# Antibody design against a Rop-like protein from Bradyrhizobium

Target, the Bradyrhizobium Rop-like protein: MSDEDLKHLMNAREALVHKRLTWAQAIASSDAPDNAIRSIVEVQRAIEVVDFAIEELEQAELDEELAEDEEDNS

Starting antibody Fv, numbered sequentially along each chain: VH: QVQLQESGPGLVAPSQSLSITCTVSGFSLTKNQTNWVRQPPGKGLEWLGMILGDGKKSYNSALKSRLSISKDNSKSQVFLKMNSLHTDDTARYYCARFMQYQRYYWGQGTTVTVSS VL: DIVLTQSPASLSASVGETVTITCRASGNIGDKLAWYQQKQGKSPQLLVYYADFLADGVPSRFSGSGSGTQYSLKINSLQPDDFGSYYCQHTRKPPYTFGGGTKLEIK

This is the structural model for those sequences.
């Protein structure tokens, strides 16, 4: 479950980073970039939310792995 | 803007103790792990240990009897202590943050020479 | 403790060639493997994480692959800036051990 969730979040982040580049290009080439500026800010906020979710999952996986090793001593 | 910076003694005599401080910025020590890694001159990277956000610790098993990791969350500092130094402990010491995701951050490292 | 065996220990190649470096784990690490490049006097720089995800800003001529216990880093079309040392590291569970390194030299 957590591995599949982590890969979904990683893939979502890659898509968002690609979209951020697209909006940056629109800002550079637009005579009236206000909508593109608003959009890149929203994409950046989404990236940050995804990053926090990834960090939480990675910490949870580490906590589980450490607990299993303690129970699974030799 | 995550940053880690190591500060250490430079030169230390054998049999003495080593203390290195890692000062972090751009992230919270209460929610993030910090790792210590060393690299002897011309050699590879060796993981030394870590401290988790909640204060749990893990150490390189070969060095565990000589290592101690602690932190001060309010000062954003992580500490490495190593006792009973040998000349083989001469190395560049790094603090680092390892996440599965691309937010791996390393300090610049500080060189510690153990010599009479 | 999981041991990473990295090969070759050194490698010479010409600009434009394709090279592959391997990292074998003593136990299943569940794709929790990273690749680093290290230039002399510098901190390691992340190239690949989670076996096959490319870190931000890394050229697409770098790629990672593998699963379970066998992993590889491939560098297509070597450039002069690619020489240096390469390390693998697992983050399956502590200790987060490193491979022994590969020194890549340009002919």
């Amino acid at each position: 479950m957590s591995d599949e969730d982590l890969k979904h979040l990683m893939n979502a982040r890659e898509a968002l980073v690609h979209k951020r580049l697209t909006w940056a290009q629109a800002i550079a080439s637009s005579d009236a970039p206000d909508n593109a500026i608003r959009s890149i800010v929203e994409v950046q906020r989404a990236i940050e939310v995804v990053d926090f979710a990834i960090e939480e999952l990675e910490q949870a996986e580490l906590d589980e792995e450490l607990a299993e090793d303690e129970e699974d001593n030799s | 803007q995550v940053q880690l910076q190591e500060s250490g003694p430079g030169l230390v005599a054998p049999s003495q103790s080593l203390s290195i401080t890692c000062t972090v910025s751009g992230f919270s020590l209460t929610k993030n792990q910090t790792n210590w890694v060393r690299q002897p001159p011309g050699k590879g990277l060796e993981w030394l240990g870590m401290i988790l956000g909640d204060g749990k610790k893990s150490y390189n098993s070969a060095l565990k009897s000589r290592l101690s990791i602690s932190k001060d969350n309010s000062k954003s500092q992580v500490f490495l202590k190593m006792n009973s130094l040998h000349t083989d402990d001469t190395a560049r010491y790094y603090c680092a943050r390892f996440m599965q995701y691309q937010r791996y951050y390393w300090g610049q490292g500080t060189t510690v020479t153990v010599s009479s | 403790d999981i041991v990473l065996t990295q090969s070759p220990a050194s490698l010479s190649a010409s600009v434009g060639e394709t090279v592959t470096i391997t990292c074998r784990a003593s136990g299943n690490i569940g794709d929790k493997l990273a690749w680093y490049q290290q230039k002399q006097g510098k901190s390691p720089q992340l190239l690949v994480y989670y076996a096959d995800f490319l870190a931000d800003g890394v050229p697409s001529r770098f790629s990672g692959s593998g699963s379970g216990t066998q992993y590889s880093l491939k560098i297509n079309s070597l450039q002069p800036d690619d020489f240096g040392s390469y390390y693998c590291q697992h983050t399956r569970k502590p200790p987060y051990t490193f491979g022994g390194g590969t020194k890549l030299e340009i002919k």

Every structure and binding outcome here came from computation, and none was measured.

## Candidate 1

With heavy-chain Leu52Tyr and light-chain Asp56Ser/Tyr96Trp, predicted binding stayed put. The swaps enlarged side chains in CDR-H2 and CDR-L3 and removed a charge from CDR-L2. Neither version could be placed reliably on the target, so there were no contacts to interpret. The starting design remained the baseline, the best design so far.

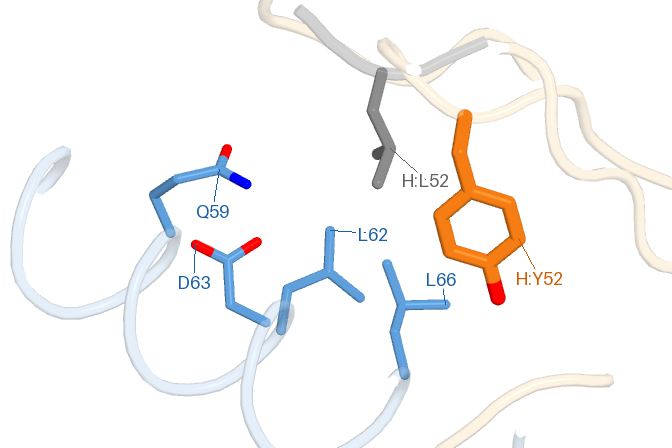
Heavy-chain Leu52Tyr with target Gln59, Leu62, Asp63 and Leu66, showing the old side chain in gray, the new one in orange and target residues in blue. The close-ups each come from a single predicted structure, whose polar contacts are dashed; the description keeps to bonds found in a majority of the models.

## Candidate 2

Swapping in heavy-chain Met99Leu/Gln100Ser left the binder about level with the baseline in predicted binding. These CDR-H3 swaps introduced a branched hydrophobic side chain and a shorter polar one. The binder's position remained uncertain, and neither was kept.

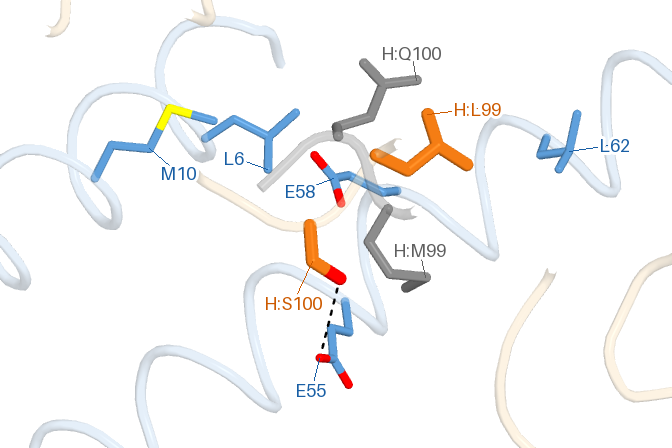
Heavy-chain Met99Leu/Gln100Ser with target Leu6, Met10, Glu55, Glu58 and Leu62.

## Candidate 3

When the binder took on light-chain Lys32Arg/Pro94Leu, the result was an improvement in predicted binding. A credible complex now emerged. In CDR-L1, Arg32 formed salt bridges with target Asp3 and Glu61. In CDR-L3, Leu94 lay against target Leu62, Glu65 and Leu66 and made a backbone hydrogen bond to Glu65.

Arginine's broad charged group can span carboxylates, while leucine offers a hydrophobic surface and the backbone NH that proline lacks. Either swap may have helped, and the pair entered the baseline together.

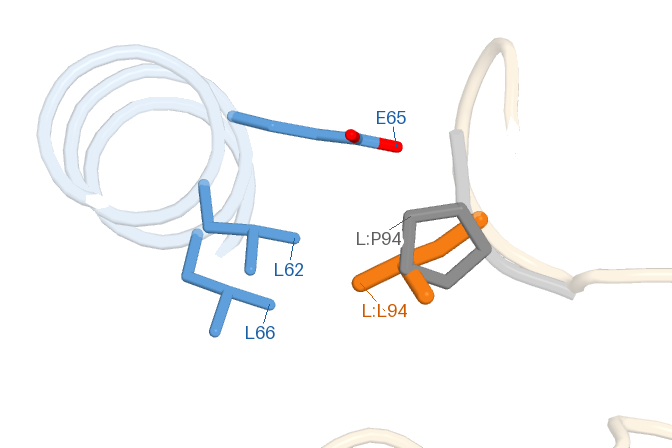
Light-chain Pro94Leu with target Leu62, Glu65 and Leu66, the old binder overlaid on the new pose.

## Candidate 4

Light-chain Gly30Ser left predicted binding where it was. This CDR-L1 position only grazed target Asp3 with either residue. Light-chain Arg92 lost its salt bridge to Asp3, apparently at little cost. The swap was not adopted.

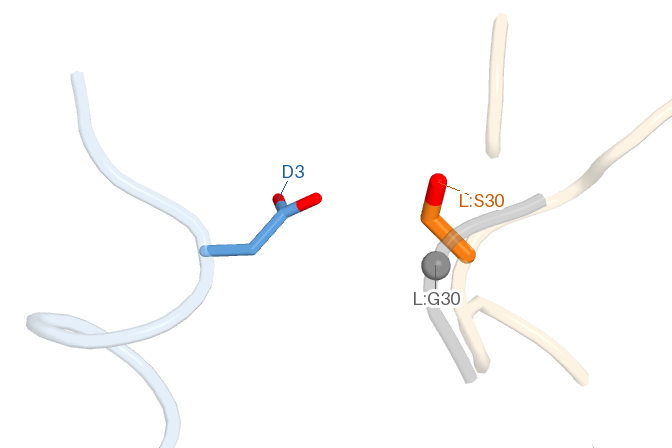
Light-chain Gly30Ser with target Asp3.

## Candidate 5

With light-chain Asp31Asn, the binder was predicted to bind much like the baseline. The CDR-L1 aspartate had formed a salt bridge with target Lys7, which the neutral asparagine only brushed. That charge pair seemed to contribute little, perhaps because water competed for it. The baseline kept Asp31.

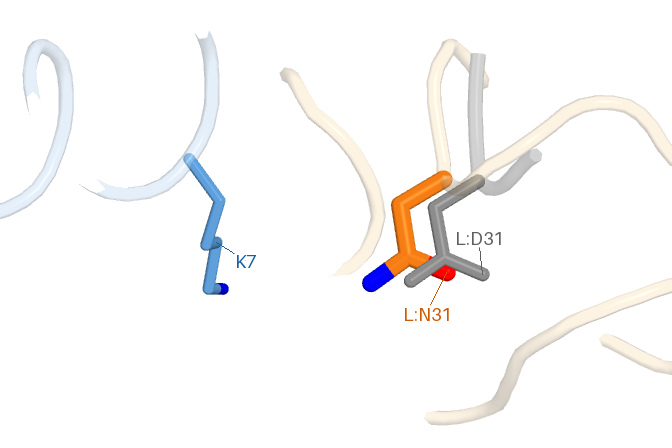
Light-chain Asp31Asn with target Lys7.

## Candidate 6

Taking on heavy-chain Ser58Asp/Tyr101Phe and light-chain Arg32Leu brought a large loss of predicted binding. The binder no longer had a dependable position on the target. In the baseline, heavy-chain Ser58 had skimmed target Leu66, heavy-chain Tyr101 had rested against target Arg13, and light-chain Arg32 had paired with target Asp3 and Glu61.

Leucine cannot form those salt bridges, and an added aspartate might be repelled by this acidic target. Neither explanation could be separated from the loss of the tyrosine hydroxyl. All three swaps were discarded.

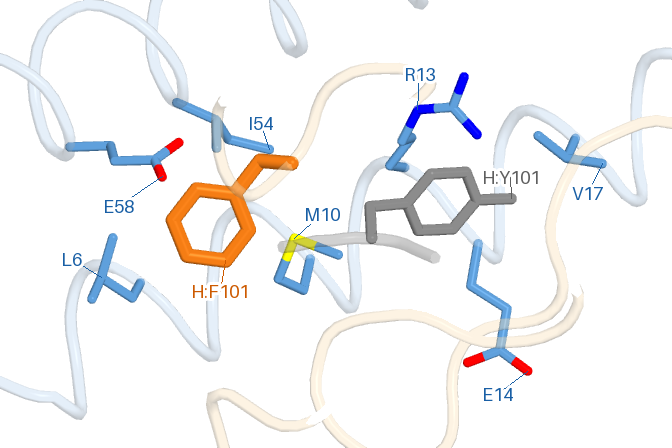
Heavy-chain Tyr101Phe with target Leu6, Met10, Arg13, Glu14, Val17, Ile54 and Glu58.

## Candidate 7

With heavy-chain Ser58Tyr and light-chain Tyr50Pro/Phe53Tyr, predicted binding went down. In CDR-L2, Pro50 still met target Leu6 and Met10 but lacked the tyrosine's contact with Lys7 and its hydrogen bond to the Asp3 backbone. Light-chain Tyr53 stayed on target Met10 and hydrogen-bonded to Asn11, covering less surface than the phenylalanine had.

Heavy-chain Tyr58 gained packing against target Leu66, but heavy-chain Met50 and Leu52 left target Leu62. These losses may have outweighed the gains, though no single swap could be blamed. The baseline stood.

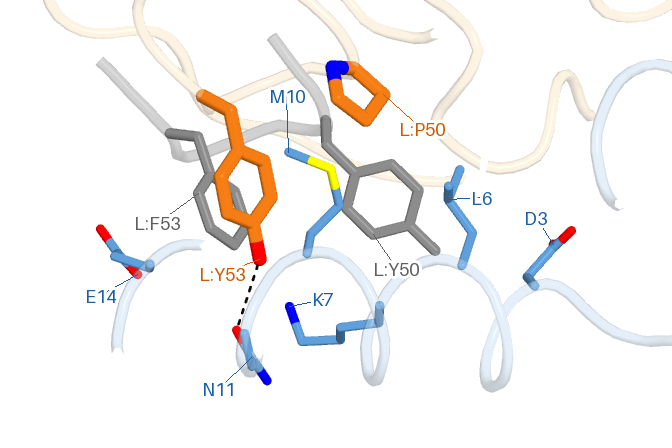
Light-chain Tyr50Pro/Phe53Tyr with target Asp3, Leu6, Lys7, Met10, Asn11 and Glu14.

## Candidate 8

Swapping in heavy-chain Arg103Asn and light-chain Tyr49Val left the binder no stronger or weaker in the prediction. In CDR-H3, Arg103 had formed salt bridges with target Asp51 and Glu55 while sitting near the like charge of target Arg13. Asparagine gave up both attraction and repulsion, which may have cancelled.

In the light-chain framework, Val49 lost the tyrosine's contact with target Met10. Neighboring Tyr50 left target Lys7 and gained a hydrogen bond to Glu58. Neither swap was kept.

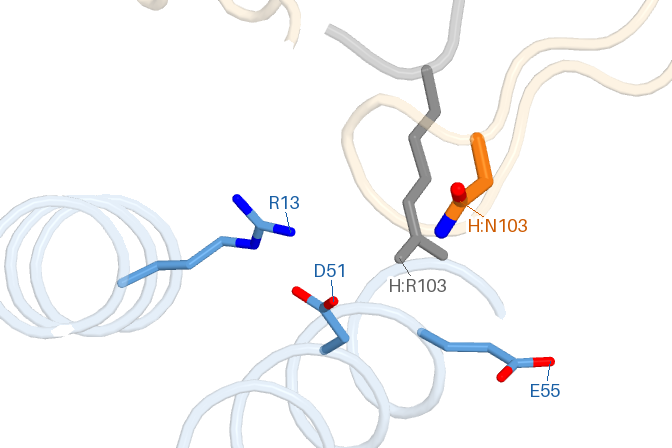
Heavy-chain Arg103Asn with target Arg13, Asp51 and Glu55.

## Candidate 9

The result of light-chain Tyr49Met was no real change in predicted binding. Like valine, methionine made no lasting target contact, and light-chain Tyr50 again hydrogen-bonded to target Glu58. The framework ring's contact with target Met10 therefore looked dispensable or easily compensated. Tyr49 stayed in the baseline.

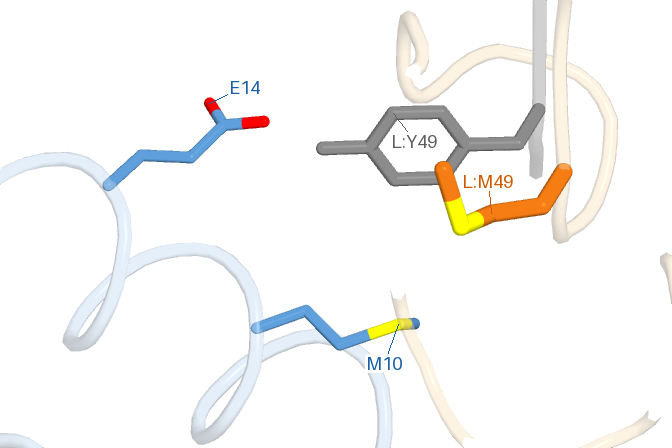
Light-chain Tyr49Met with target Met10 and Glu14.

## Candidate 10

Predicted binding held steady with heavy-chain Lys56Arg/Gln100Phe. In CDR-H2, Arg56 kept the lysine's contact with target Leu66 and added a salt bridge to Asp63. Heavy-chain Phe100 spread over target Glu55, Glu58 and Gln59, and the backbone hydrogen bond to Glu58 passed from position 100 to heavy-chain Tyr101. Light-chain Arg92 lost its bridge to target Asp3. The extra contacts brought no net benefit, and the pair was set aside.

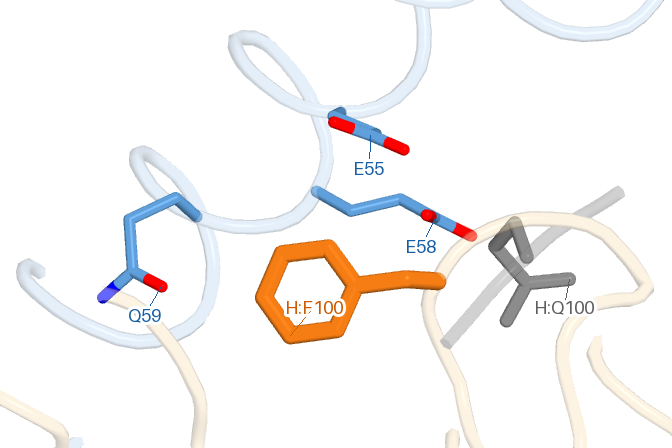
Heavy-chain Gln100Phe with target Glu55, Glu58 and Gln59, the old binder overlaid on the new pose.

## Candidate 11

With heavy-chain Phe98Leu and light-chain Gly30Ser/Phe53Ile, the binder ended up stronger in the prediction. In CDR-H3, Leu98 lightly touched target Leu62, where phenylalanine had made no stable contact. Light-chain Ser30 now hydrogen-bonded to target Asp3. Light-chain Ile53 only grazed target Met10, whereas the ring had covered Lys7, Met10, Asn11 and Glu14.

Elsewhere on the heavy chain, Gln33 gained a hydrogen bond to target Gln59 and contact with Leu62, Lys64 bonded to target Asn73, and Arg103 no longer crowded target Arg13. Since Gly30Ser alone had been neutral, the gain may have come from a broader adjustment in fit. All three swaps were carried forward.

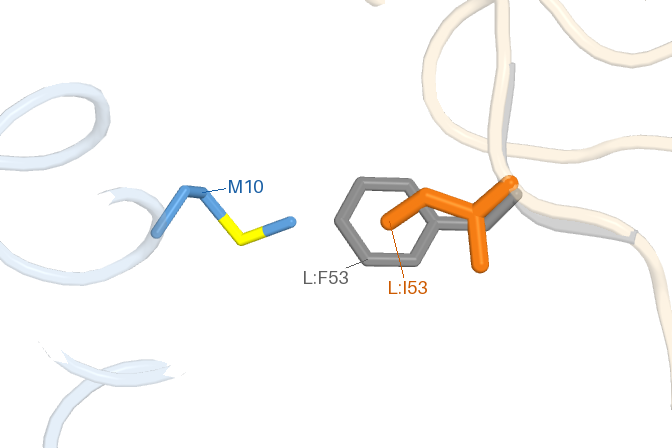
Light-chain Phe53Ile with target Met10, the old binder overlaid on the new pose.

## Candidate 12

Adopting heavy-chain Gln33Lys/Leu52Phe and light-chain Arg92Tyr produced a steep drop in predicted binding. In CDR-H1, Lys33 stayed against target Leu62 but lost the hydrogen bond to Gln59. Heavy-chain Phe52 met target Leu62 and Leu66, as leucine had, while heavy-chain Met50 lost Leu62. In CDR-L3, Tyr92 traded the salt bridge with target Asp3 for a glancing touch on Glu65.

That bridge had vanished without penalty in candidates 4 and 10, so a charge or a bulky ring beside target Leu62 was also suspect. The cause remained unresolved, and the swaps were dropped.

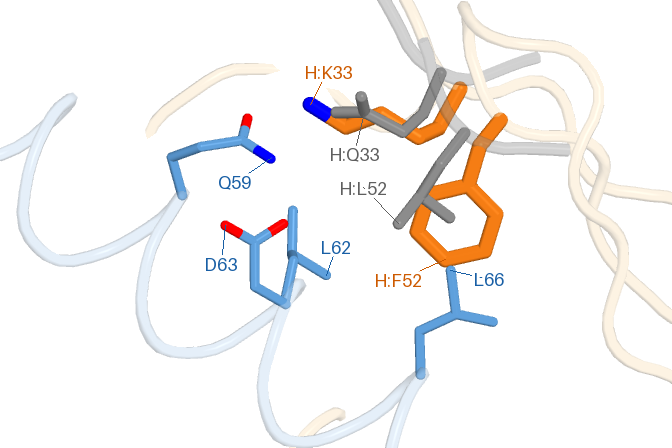
Heavy-chain Gln33Lys/Leu52Phe with target Gln59, Leu62, Asp63 and Leu66.

## Candidate 13

With light-chain Ile53Tyr, predicted binding went up. Where isoleucine had only brushed target Met10, tyrosine lay against it and hydrogen-bonded to its backbone. Heavy-chain Lys64 lost its bond to target Asn73.

This swap was isolated, and a ring with a polar tip plausibly suited a methionine flanked by polar groups. Tyr53 had also appeared in candidate 7, where the accompanying swaps or different baseline may have masked its value. It joined the baseline.

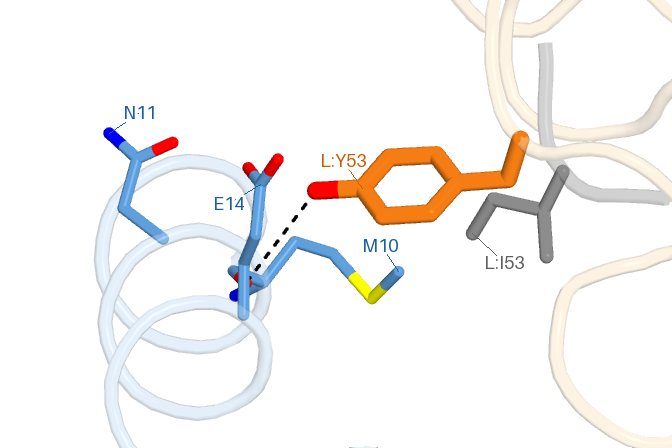
Light-chain Ile53Tyr with target Met10, Asn11 and Glu14.

## Candidate 14

Swapping in heavy-chain Lys56Arg/Tyr101Phe made for a weaker predicted binder. Arg56 again added a salt bridge to target Asp63. In CDR-H3, Phe101 retained contact with target Met10, Arg13 and Ile54 and the backbone bond to Glu58, but lost the hydrogen bonds to Arg13 and Asp51. Heavy-chain Gln33 and Met50 also disengaged from target Leu62, and Gln33 from Gln59.

Arg56 had been tolerated in candidate 10, making the missing hydroxyl the likelier cause, although it was never tested alone. The baseline was unchanged.

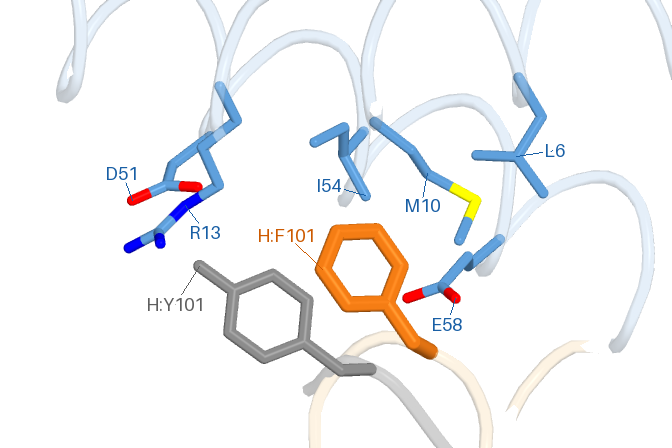
Heavy-chain Tyr101Phe with target Leu6, Met10, Arg13, Asp51, Ile54 and Glu58.

## Candidate 15

When the binder took on heavy-chain Leu98Ile and light-chain Asp31Gly/Leu94Tyr, predicted binding fell sharply. Ile98 lost its light contact with target Leu62, and Gly31 lost the salt bridge to target Lys7. Tyr94 kept the backbone bond to target Glu65 and lay against Leu62 and Leu66.

The binder shifted on the target, separating heavy-chain Tyr101 from target Met10 and heavy-chain Gln33 from target Gln59. Candidate 5 had shown little need for the Lys7 bridge, so tyrosine's bulk, isoleucine's branching or glycine's flexibility seemed likelier causes. None was retained.

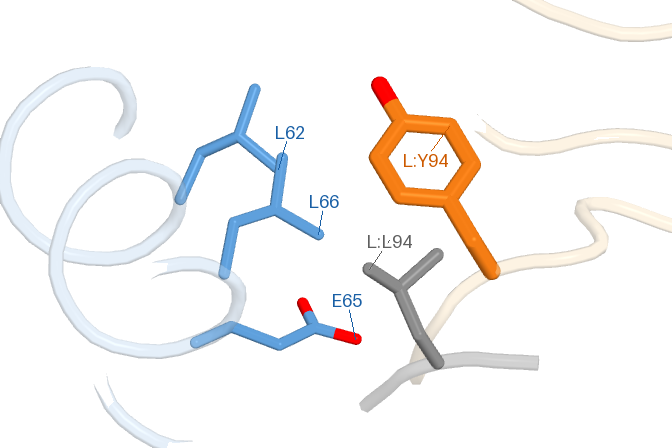
Light-chain Leu94Tyr with target Leu62, Glu65 and Leu66.

## Candidate 16

Predicted binding rose with heavy-chain Gln100Met and light-chain Ser30Phe. Met100 exchanged a hydrogen bond to the target Asp51 backbone for packing against Asp51 and Glu55. Phe30 gave up serine's hydrogen bond to target Asp3 but still lay against that residue.

Even acidic side chains have carbon stems, and covering them may have been worth more than exposed hydrogen bonds. Hydrophobicity was no guarantee, since heavy-chain Phe100 had brought no net gain in candidate 10. Both swaps entered the baseline, their individual shares unknown.

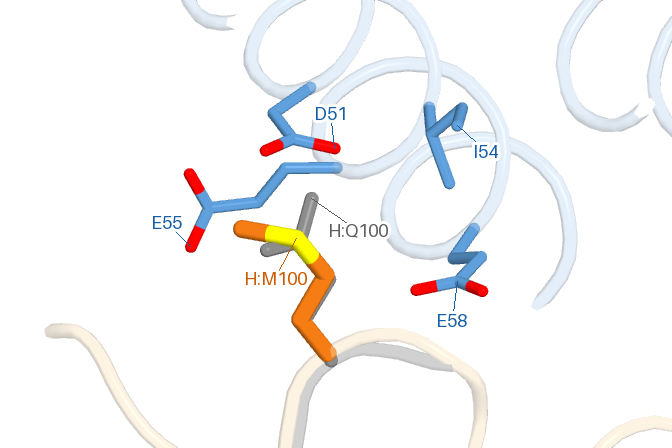
Heavy-chain Gln100Met with target Asp51, Ile54, Glu55 and Glu58.

## Candidate 17

With heavy-chain Ser58Gly/Met99Leu, the binder ended up matching the baseline in predicted binding. In CDR-H2, glycine skimmed target Leu66 just as serine had. Leu99 lost methionine's faint contact with target Glu58. Both positions appeared peripheral, and neither swap was adopted.

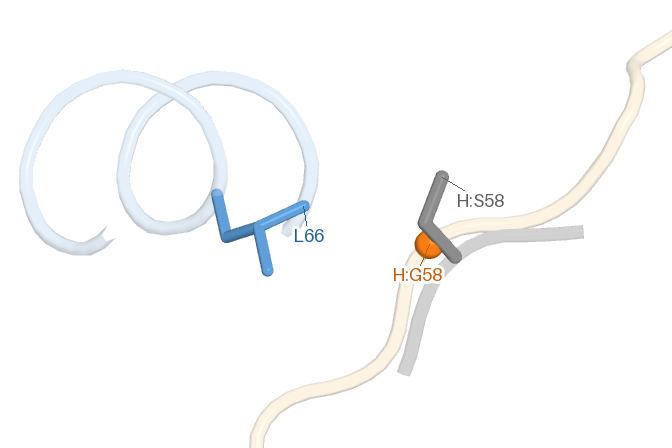
Heavy-chain Ser58Gly with target Leu66.

## Candidate 18

Taking on heavy-chain Lys56Gln made essentially no difference to predicted binding. Glutamine preserved the contact with target Leu66 and lost the one with Glu70. Together with the arginine variants, this suggested that positive charge offered little at this position. The baseline kept Lys56.

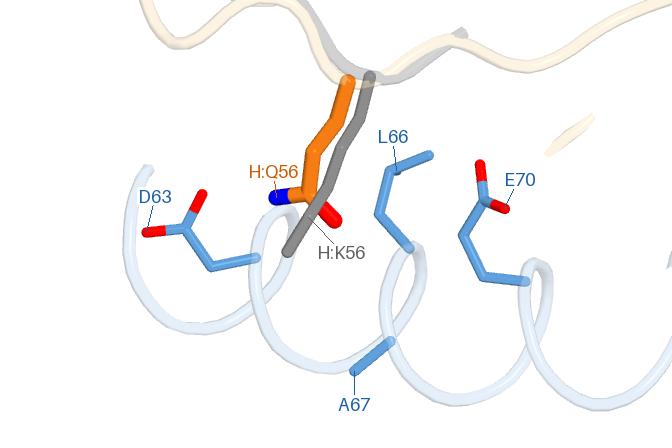
Heavy-chain Lys56Gln with target Asp63, Leu66, Ala67 and Glu70.

## The resulting design

Candidate 16 was the best overall, with far better predicted binding than the start and a confidently modelled interface. It carried heavy-chain Phe98Leu/Gln100Met and light-chain Gly30Phe/Lys32Arg/Phe53Tyr/Pro94Leu.

Final sequence: VH: QVQLQESGPGLVAPSQSLSITCTVSGFSLTKNQTNWVRQPPGKGLEWLGMILGDGKKSYNSALKSRLSISKDNSKSQVFLKMNSLHTDDTARYYCARLMMYQRYYWGQGTTVTVSS VL: DIVLTQSPASLSASVGETVTITCRASGNIFDRLAWYQQKQGKSPQLLVYYADYLADGVPSRFSGSGSGTQYSLKINSLQPDDFGSYYCQHTRKLPYTFGGGTKLEIK

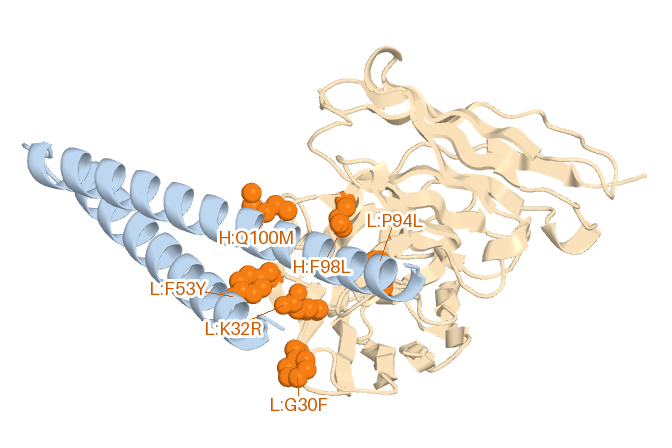
The whole final complex, with the target in pale blue, the binder in pale orange and side chains that differ from the start as orange spheres.

## What the predictions favored

The predictions favored tyrosines around the target's helical Leu6, Met10 and Ile54, with hydroxyls reaching nearby polar groups. Light-chain Tyr53 had the clearest support, covering target Met10 and, in the final model, bonding to Glu14. Light-chain Tyr50 covered target Leu6 and Met10 and bonded to Glu58. Heavy-chain Tyr101 combined packing with hydrogen bonds to target Arg13 and Asp51.

At target Leu62 and Leu66, they favored medium-sized aliphatic side chains: heavy-chain Met50 and Leu52 and light-chain Leu94, with neutral heavy-chain Gln33 bonding to target Gln59. Among the acidic residues, they favored light-chain Arg32 bridging target Asp3 and Glu61, along with nonpolar cover from light-chain Phe30 and heavy-chain Met100.

The swaps to avoid, all implicated only in combinations, were those that removed light-chain Arg32 or Tyr50, stripped the hydroxyl from heavy-chain Tyr101, or put larger rings or new charges beside target Leu62 and Leu66. Salt bridges to target Lys7 or Asp63 offered little predicted return, and adding contacts did not by itself improve a design.